Interviewer: The target is a bacterial DUF433 domain-containing protein: MNAPQPPVVTSSPDILGGTAVFAGTRVPVQTLMEYLEGGETIDDFLEGFPTVTREQVVAYLHANQQG

The starting antibody Fv is: VH: EVQLVESGGGLVQPGGSLRLSCAASGFTFSGALMNWVRQAPGKGLEWVGEIFSEDDYYTTHYAESVKGRFTISRDDSKNSLYLQMNSLKTEDTAVYYCARLVMFGGGDPDYPEKMSPWGQGTTVTVSS VL: DIVMTQTPLSLSVTPGQPASISCKSSQSLRFLDNINTLNWVLQKPGQSPQRLIYEASNRASGVPDRFSGSGSGTDFTLKISRVEAEDVGVYYCMQLLDLTTFGQGTKLEIK

In silico complex, binder last:
Amino acid sequence: MNAPQPPVVTSSPDILGGTAVFAGTRVPVQTLMEYLEGGETIDDFLEGFPTVTREQVVAYLHANQQG
Amino acid sequence: EVQLVESGGGLVQPGGSLRLSCAASGFTFSGALMNWVRQAPGKGLEWVGEIFSEDDYYTTHYAESVKGRFTISRDDSKNSLYLQMNSLKTEDTAVYYCARLVMFGGGDPDYPEKMSPWGQGTTVTVSS
Amino acid sequence: DIVMTQTPLSLSVTPGQPASISCKSSQSLRFLDNINTLNWVLQKPGQSPQRLIYEASNRASGVPDRFSGSGSGTDFTLKISRVEAEDVGVYYCMQLLDLTTFGQGTKLEIK
Repeated sequence: MNAPQPPVVTSSPDILGGTAVFAGTRVPVQTLMEYLEGGETIDDFLEGFPTVTREQVVAYLHANQQG
Repeated sequence: EVQLVESGGGLVQPGGSLRLSCAASGFTFSGALMNWVRQAPGKGLEWVGEIFSEDDYYTTHYAESVKGRFTISRDDSKNSLYLQMNSLKTEDTAVYYCARLVMFGGGDPDYPEKMSPWGQGTTVTVSS
Repeated sequence: DIVMTQTPLSLSVTPGQPASISCKSSQSLRFLDNINTLNWVLQKPGQSPQRLIYEASNRASGVPDRFSGSGSGTDFTLKISRVEAEDVGVYYCMQLLDLTTFGQGTKLEIK
């Protein structure tokens, strides 16, 4: 049986009061959405938040399209 | 009582290695995001790195100045945080603090999970 | 990295007088619902650091009400309404949004 894929989004009380963040970061997933809504690019976001990977951003956006 | 106690500091030559430990008590260590912060003599505080809880896959991040040389780990069964320091340089000379750096928390003693404790520090001296 | 810049780097204050410390970040520390990911930390002489202010404006437990924090986004201020002898030490602002960073510190002395 294959190991499950880690989730793209996590929450924890020590991270911004349990706000949904990209896994392994303190960066809220909503911060990405605010950047994009403001006309910024994914590259702009990743430059500002280096703990987030492009793979996480792409995975999150794909999951949101399906849900 | 919430408490963090560092140990393992000492004198080491450049290029050497040293392992620091931090014993935690009084809060749920296994759910905490833990940090190492250092302070060179006469200088300000410098963040060294962090380790996330098991829920975040024990992810680690490091300051650029130590990346590739330092490794943070934890043992939740022992309520302990560790810093493995390799390839030490004279500029690594500092007091090393373990800390729980929490953005939220009113410091209410009835909610230890919201406290942001710092240890007393352990001194690392890197000199020839 | 988010750069934190404190001014002044040193203060000499007569007891009973106010003090004010500025902290500026290189990018917004604002989180959802206008919560700012900014703490103030005090290191008294010979002691380890301790948290004074969280979320830019909330006093930690046990911190006297003469300490207040304010600001939003990139501009933050710590004020002490009446400085007392036990307030000596170095004050740091600290961001917790991404890869924790500290300001350079502001040393407060009594003259």

Where does it sit?

Designer: Mostly on target loops. Numbering each chain sequentially, the heavy chain covers target Asp14 to Gly17 and Gly24 to Arg26, while the light chain reaches target Pro28, Phe49 and Thr51. The structures, and every judgment of whether binding rises, falls or holds, are computed rather than measured.

Interviewer: What does heavy-chain Phe52Asn do?

Designer: The phenylalanine rests against target Ile15, Gly24 and Thr25. Predicted binding is weaker with asparagine. The variant cannot be placed reliably, but a small polar group probably covers that patch less well than a ring.

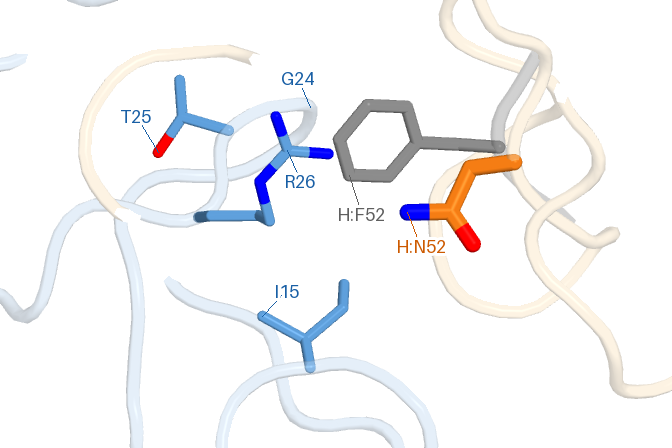
Heavy-chain Phe52Asn laid onto the earlier pose near target Ile15, Gly24 and Thr25, with the old side chain gray, the new one orange and target residues blue. Each close-up shows one of several predicted models, with close polar atoms joined by dashes; some don't hold up in repeat predictions, and the text doesn't count them.

Interviewer: And heavy-chain Glu50Gln/Phe104Tyr?

Designer: Glu50 forms a salt bridge with target Arg26, and Phe104 lies against target Leu16 and Gly17. Predicted affinity is essentially unchanged, so the start remains the running best. Both new residues only graze those partners. Heavy-chain Leu101 gains a backbone hydrogen bond to target Arg26 and light-chain Ile35 meets target Leu16, which may compensate.

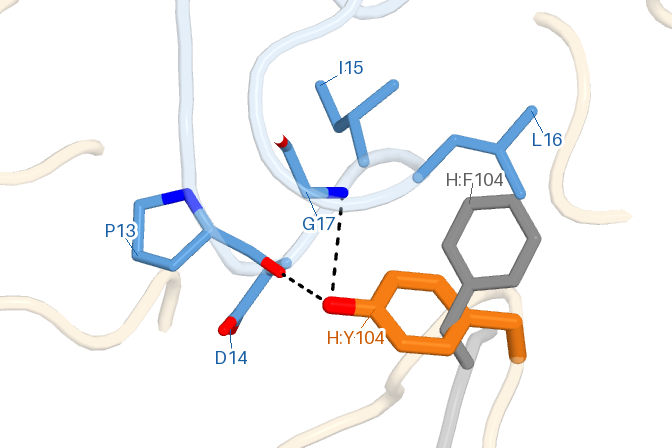
Heavy-chain Phe104Tyr beside target Leu16 and Gly17.

Interviewer: What about light-chain Leu99Glu?

Designer: The leucine touches target Thr51. Predicted affinity increases greatly, and this becomes the running best. Glutamate still touches Thr51, while light-chain Phe31 picks up target Gln30 and light-chain Leu96 settles against target Arg26. These modest changes do not readily explain so large a gain.

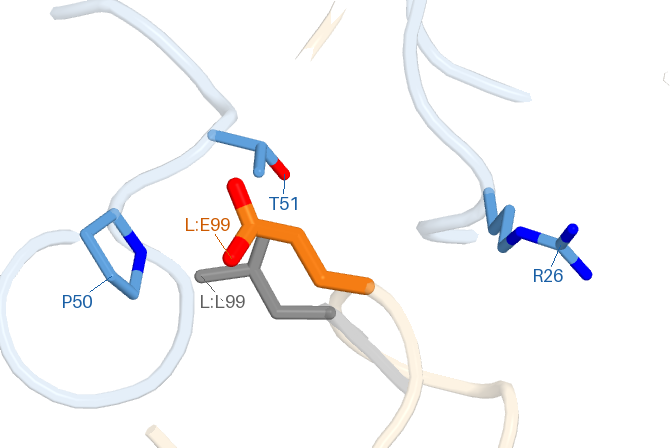
Light-chain Leu99Glu near target Pro50 and Thr51.

Interviewer: How does heavy-chain Leu101Asp/Tyr111Leu fare?

Designer: Leu101 brushes target Arg26, and Tyr111 has no lasting target contact. The calculation strongly disfavors the pair. Neither new residue engages the target steadily, and packing elsewhere against target Thr10, Asp14 and Gln30 is lost. Either swap might disturb the shape of CDR-H3, the third heavy-chain binding loop.

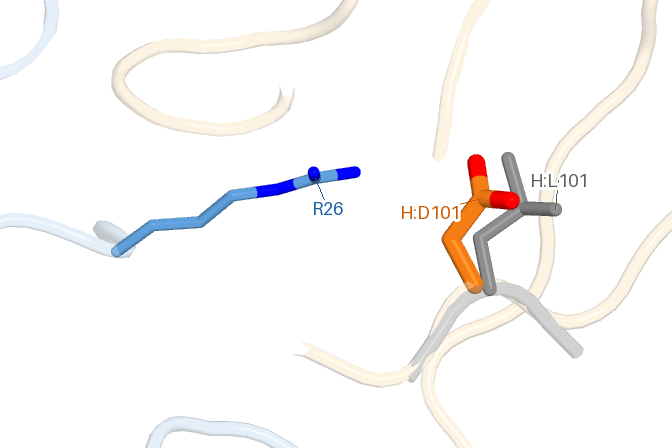
Heavy-chain Leu101Asp with target Arg26.

Interviewer: And heavy-chain Glu113Phe, in the same loop?

Designer: The glutamate makes no consistent target contact. This variant is far inferior by the score. The ring reaches target Leu16, and other packing appears, but heavy-chain Leu33 loses its backbone hydrogen bond to target Asp14 and its contact with target Arg26. The added contacts seem to displace more useful ones.

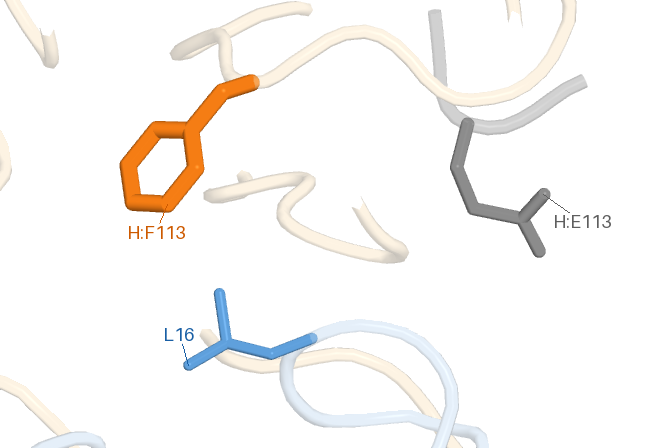
Heavy-chain Glu113Phe near target Leu16, with the old binder laid onto the new pose.

Interviewer: What happens with heavy-chain Arg100Leu/Met103Asn?

Designer: Arg100 forms a salt bridge with target Asp14. Met103 makes backbone-to-backbone hydrogen bonds with target Asp14 and Leu16, and packs against Ile15 and Leu16. Predicted binding is much weaker. Leucine only skims Asp14, and asparagine keeps just the Leu16 packing. Losing both the charge pair and the backbone pairing probably loosens this target loop.

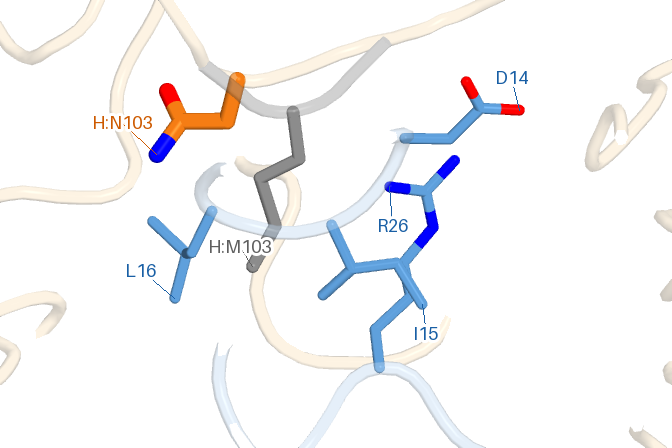
Heavy-chain Met103Asn beside target Asp14, Ile15 and Leu16.

Interviewer: And light-chain Leu32Pro/Leu97Arg?

Designer: Leu32 grazes Gln30 and Glu34 on a target helix, while Leu97 lies against target Pro28 and Phe49. The calculation favors this variant, and both swaps join the running best. Proline fits against target Pro28, Gln30 and Glu34. Arginine keeps the Phe49 contact and hydrogen-bonds to the backbone of target Gly48, as its long stem and polar tip allow. Either swap could supply the gain.

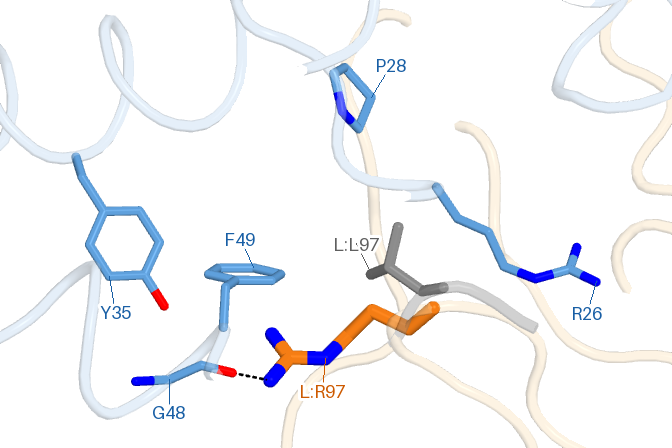
Light-chain Leu97Arg among target Pro28, Tyr35, Gly48 and Phe49.

Interviewer: What about heavy-chain Phe104His with light-chain Glu55Phe?

Designer: Both old residues lightly touch target Leu16, and Phe104 also brushes target Gly17. Predicted affinity decreases. The new phenylalanine packs against Leu16, but histidine only grazes target Asp14, and heavy-chain Leu33 loses its packing there. Extra cover on Leu16 apparently does not offset the other changes.

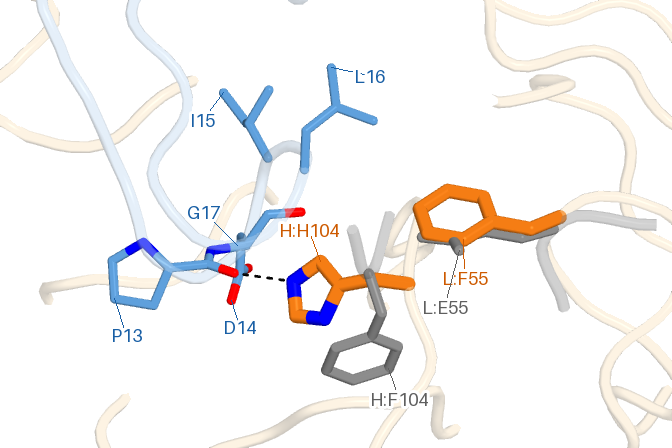
Heavy-chain Phe104His and light-chain Glu55Phe around target Asp14, Leu16 and Gly17.

Interviewer: And heavy-chain Asp56Arg with light-chain Glu99Tyr?

Designer: Asp56 hydrogen-bonds to target Thr10 and the backbone of target Gly24, and Glu99 touches target Thr51. By the score, the pair is far inferior. No dependable pose emerges. A long positive side chain plausibly cannot replace aspartate's bonds, though the tyrosine may also contribute.

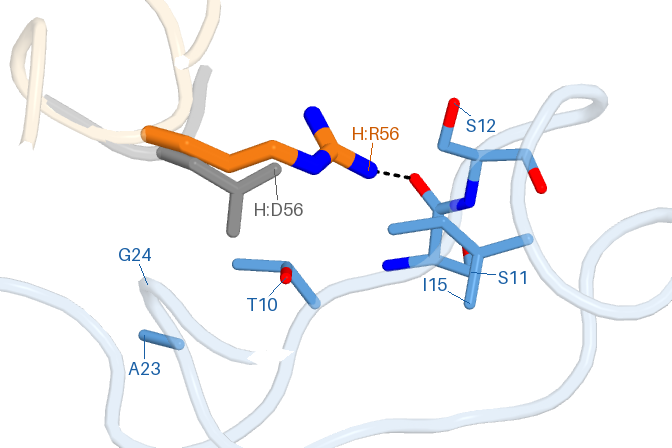
Heavy-chain Asp56Arg near target Thr10 and Gly24.

Interviewer: How about heavy-chain Val102Leu with light-chain Phe31Leu?

Designer: Val102 contacts target Asp14, while Phe31 spans target Leu16, Pro28 and Phe49. Predicted binding is weaker. Leu102 still meets Asp14, but Leu31 keeps only Pro28, and heavy-chain Met103 loses its backbone bond with Asp14. The ring's lost reach or a shift in CDR-H3 could be responsible.

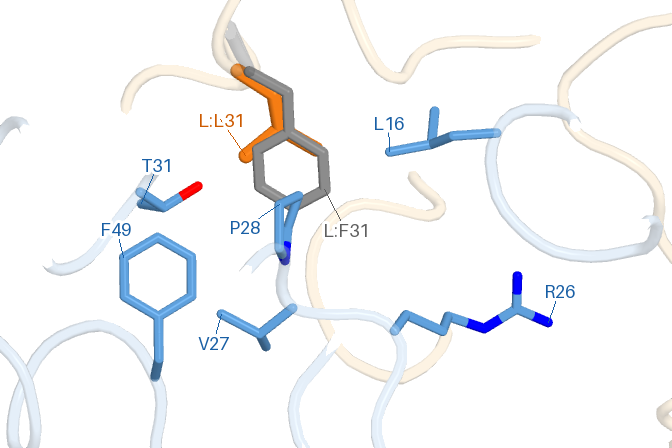
Light-chain Phe31Leu among target Leu16, Pro28 and Phe49.

Interviewer: What of heavy-chain Thr59Leu with light-chain Pro32Val?

Designer: Thr59 sits against target Gly24, and Pro32 against target Pro28, Gln30 and Glu34. Predicted affinity decreases sharply. Leucine retains Gly24, valine lets go of Glu34, and light-chain Asp98 loses target Phe49. Proline's rigidity or threonine's small size may matter, but the contacts only partly explain the drop.

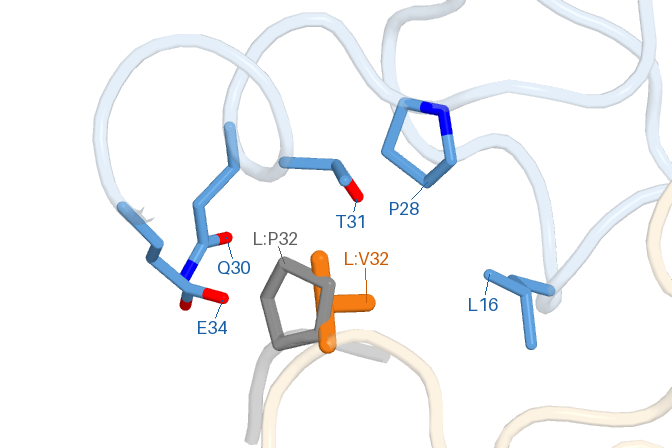
Light-chain Pro32Val beside target Pro28, Gln30 and Glu34.

Interviewer: And heavy-chain Leu33Arg?

Designer: The leucine nestles against target Asp14, Ile15 and Arg26, with its backbone hydrogen-bonded to Asp14. The swap is strongly disfavored by the calculation. That bond survives, but the new positive charge sits close to target Arg26, and heavy-chain Val102 and Met103 lose contacts with Asp14. Repulsion is a likely cause.

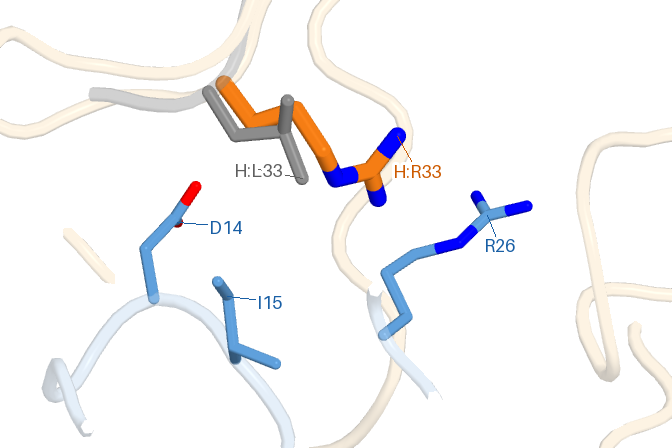
Heavy-chain Leu33Arg with target Asp14, Ile15 and Arg26.

Interviewer: What does heavy-chain Asp56Glu with light-chain Arg97Tyr do?

Designer: Asp56 bonds to and packs against target Thr10 and Gly24. Arg97 bonds to the backbone of target Gly48 and touches target Phe49. Predicted binding is far weaker. Glutamate keeps both hydrogen bonds but loses the Gly24 packing, while tyrosine keeps Phe49 but loses the Gly48 bond. Either loss could matter.

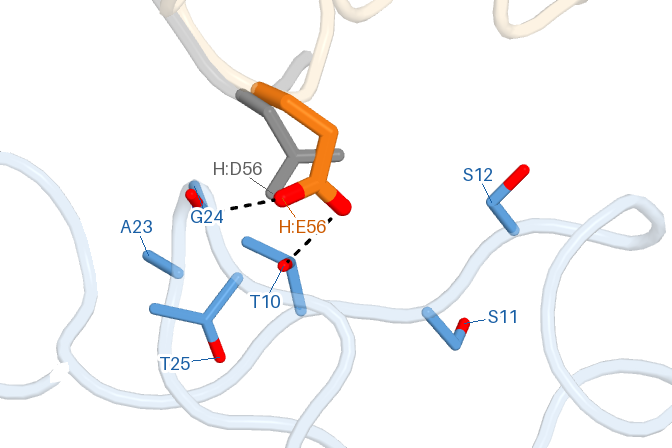
Heavy-chain Asp56Glu near target Thr10 and Gly24.

Interviewer: And light-chain Glu55Ala?

Designer: The glutamate only just reaches target Leu16. Alanine is inferior by the score. It has no stable target contact, and heavy-chain Met103 loses its packing against target Ile15 and Arg26. The glutamate may help position CDR-H3.

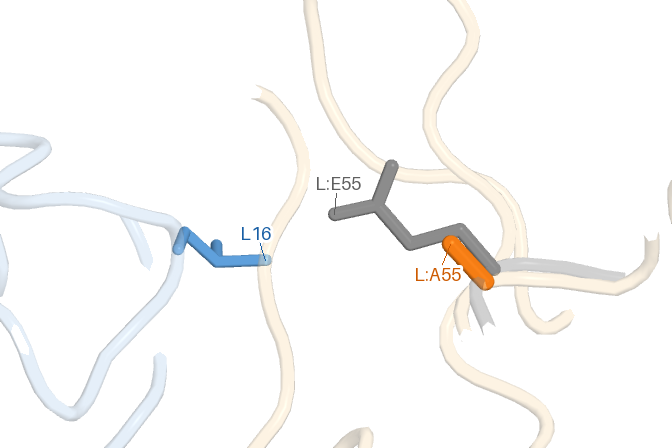
Light-chain Glu55Ala with target Leu16.

Interviewer: How does heavy-chain Tyr57Phe with light-chain Glu99Leu fare?

Designer: Tyr57 lies against target Pro6 and Pro7, and Glu99 against target Thr51. Predicted affinity increases, making this the running best. Phenylalanine holds both prolines without the hydroxyl. The restored leucine touches target Pro50 as well as Thr51, and light-chain Asp98 gains a hydrogen bond to the Thr51 backbone. Since glutamate was favored earlier, the preference at light-chain position 99 may depend on its neighbours, or Phe57 may carry the gain.

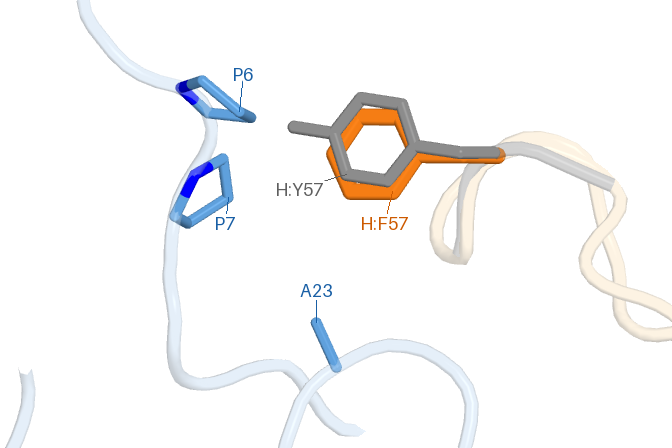
Heavy-chain Tyr57Phe beside target Pro6 and Pro7.

Interviewer: And heavy-chain Arg100Leu/Leu101Asp?

Designer: Arg100 pairs with the charge of target Asp14, and the Leu101 backbone hydrogen-bonds to target Arg26. The calculation disfavors this variant. Aspartate gains a salt bridge to Arg26, but Leu100 has no steady partner, and heavy-chain Leu33 loses target Asp14 and Ile15. The new bridge seems not to repay the losses around Asp14.

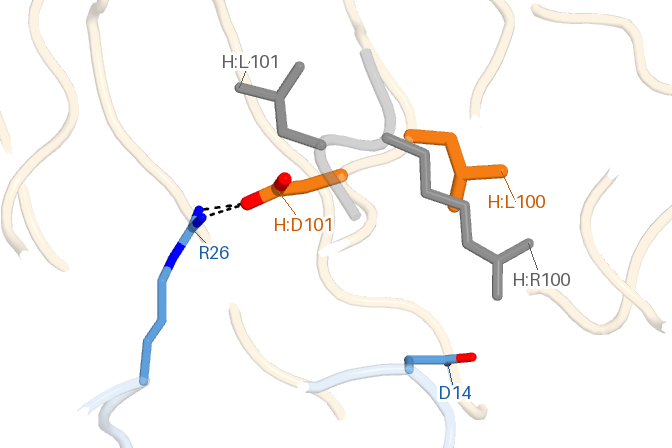
Heavy-chain Arg100Leu/Leu101Asp with target Asp14 and Arg26.

Interviewer: Which design is best overall?

Designer: The one carrying heavy-chain Tyr57Phe and light-chain Leu32Pro/Leu97Arg, with light-chain position 99 back at leucine. Its predicted binding is far stronger than the start's. The interface is confidently modelled, with light-chain Arg97 also hydrogen-bonding to target Tyr35. Its sequence is: VH: EVQLVESGGGLVQPGGSLRLSCAASGFTFSGALMNWVRQAPGKGLEWVGEIFSEDDFYTTHYAESVKGRFTISRDDSKNSLYLQMNSLKTEDTAVYYCARLVMFGGGDPDYPEKMSPWGQGTTVTVSS VL: DIVMTQTPLSLSVTPGQPASISCKSSQSLRFPDNINTLNWVLQKPGQSPQRLIYEASNRASGVPDRFSGSGSGTDFTLKISRVEAEDVGVYYCMQLRDLTTFGQGTKLEIK

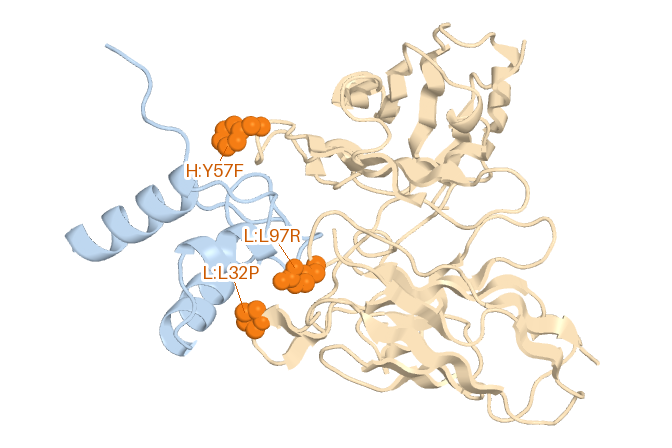
The whole final complex, with the target pale blue, the binder pale orange and side chains that differ from the start as orange spheres.

Interviewer: What does this target want from a binder?

Designer: The predictions favor a firm hold around target Asp14 and Arg26. On the heavy chain, that means positive Arg100 opposite Asp14, uncharged Leu33 touching both, and Met103 lying along the target loop. Heavy-chain Glu50 pairs with Arg26, though glutamine is tolerated in one paired swap. They also favor heavy-chain rings at 52 and 57, and short, acidic Asp56 by target Thr10 and Gly24.

On the light chain, they favor aromatic Phe31 across target Pro28 and Phe49, compact Pro32 against the helix, Arg97 reaching the target Gly48 backbone, and Asp98 bonding to target Thr51. Many of these preferences rest on paired swaps, and that for Asp98 on contacts alone.

They disfavor a positive charge at heavy-chain position 33 beside target Arg26, and new contacts gained at the expense of those with target Asp14. Even residues with little target contact, such as heavy-chain Glu113 and light-chain Glu55, can be costly to replace.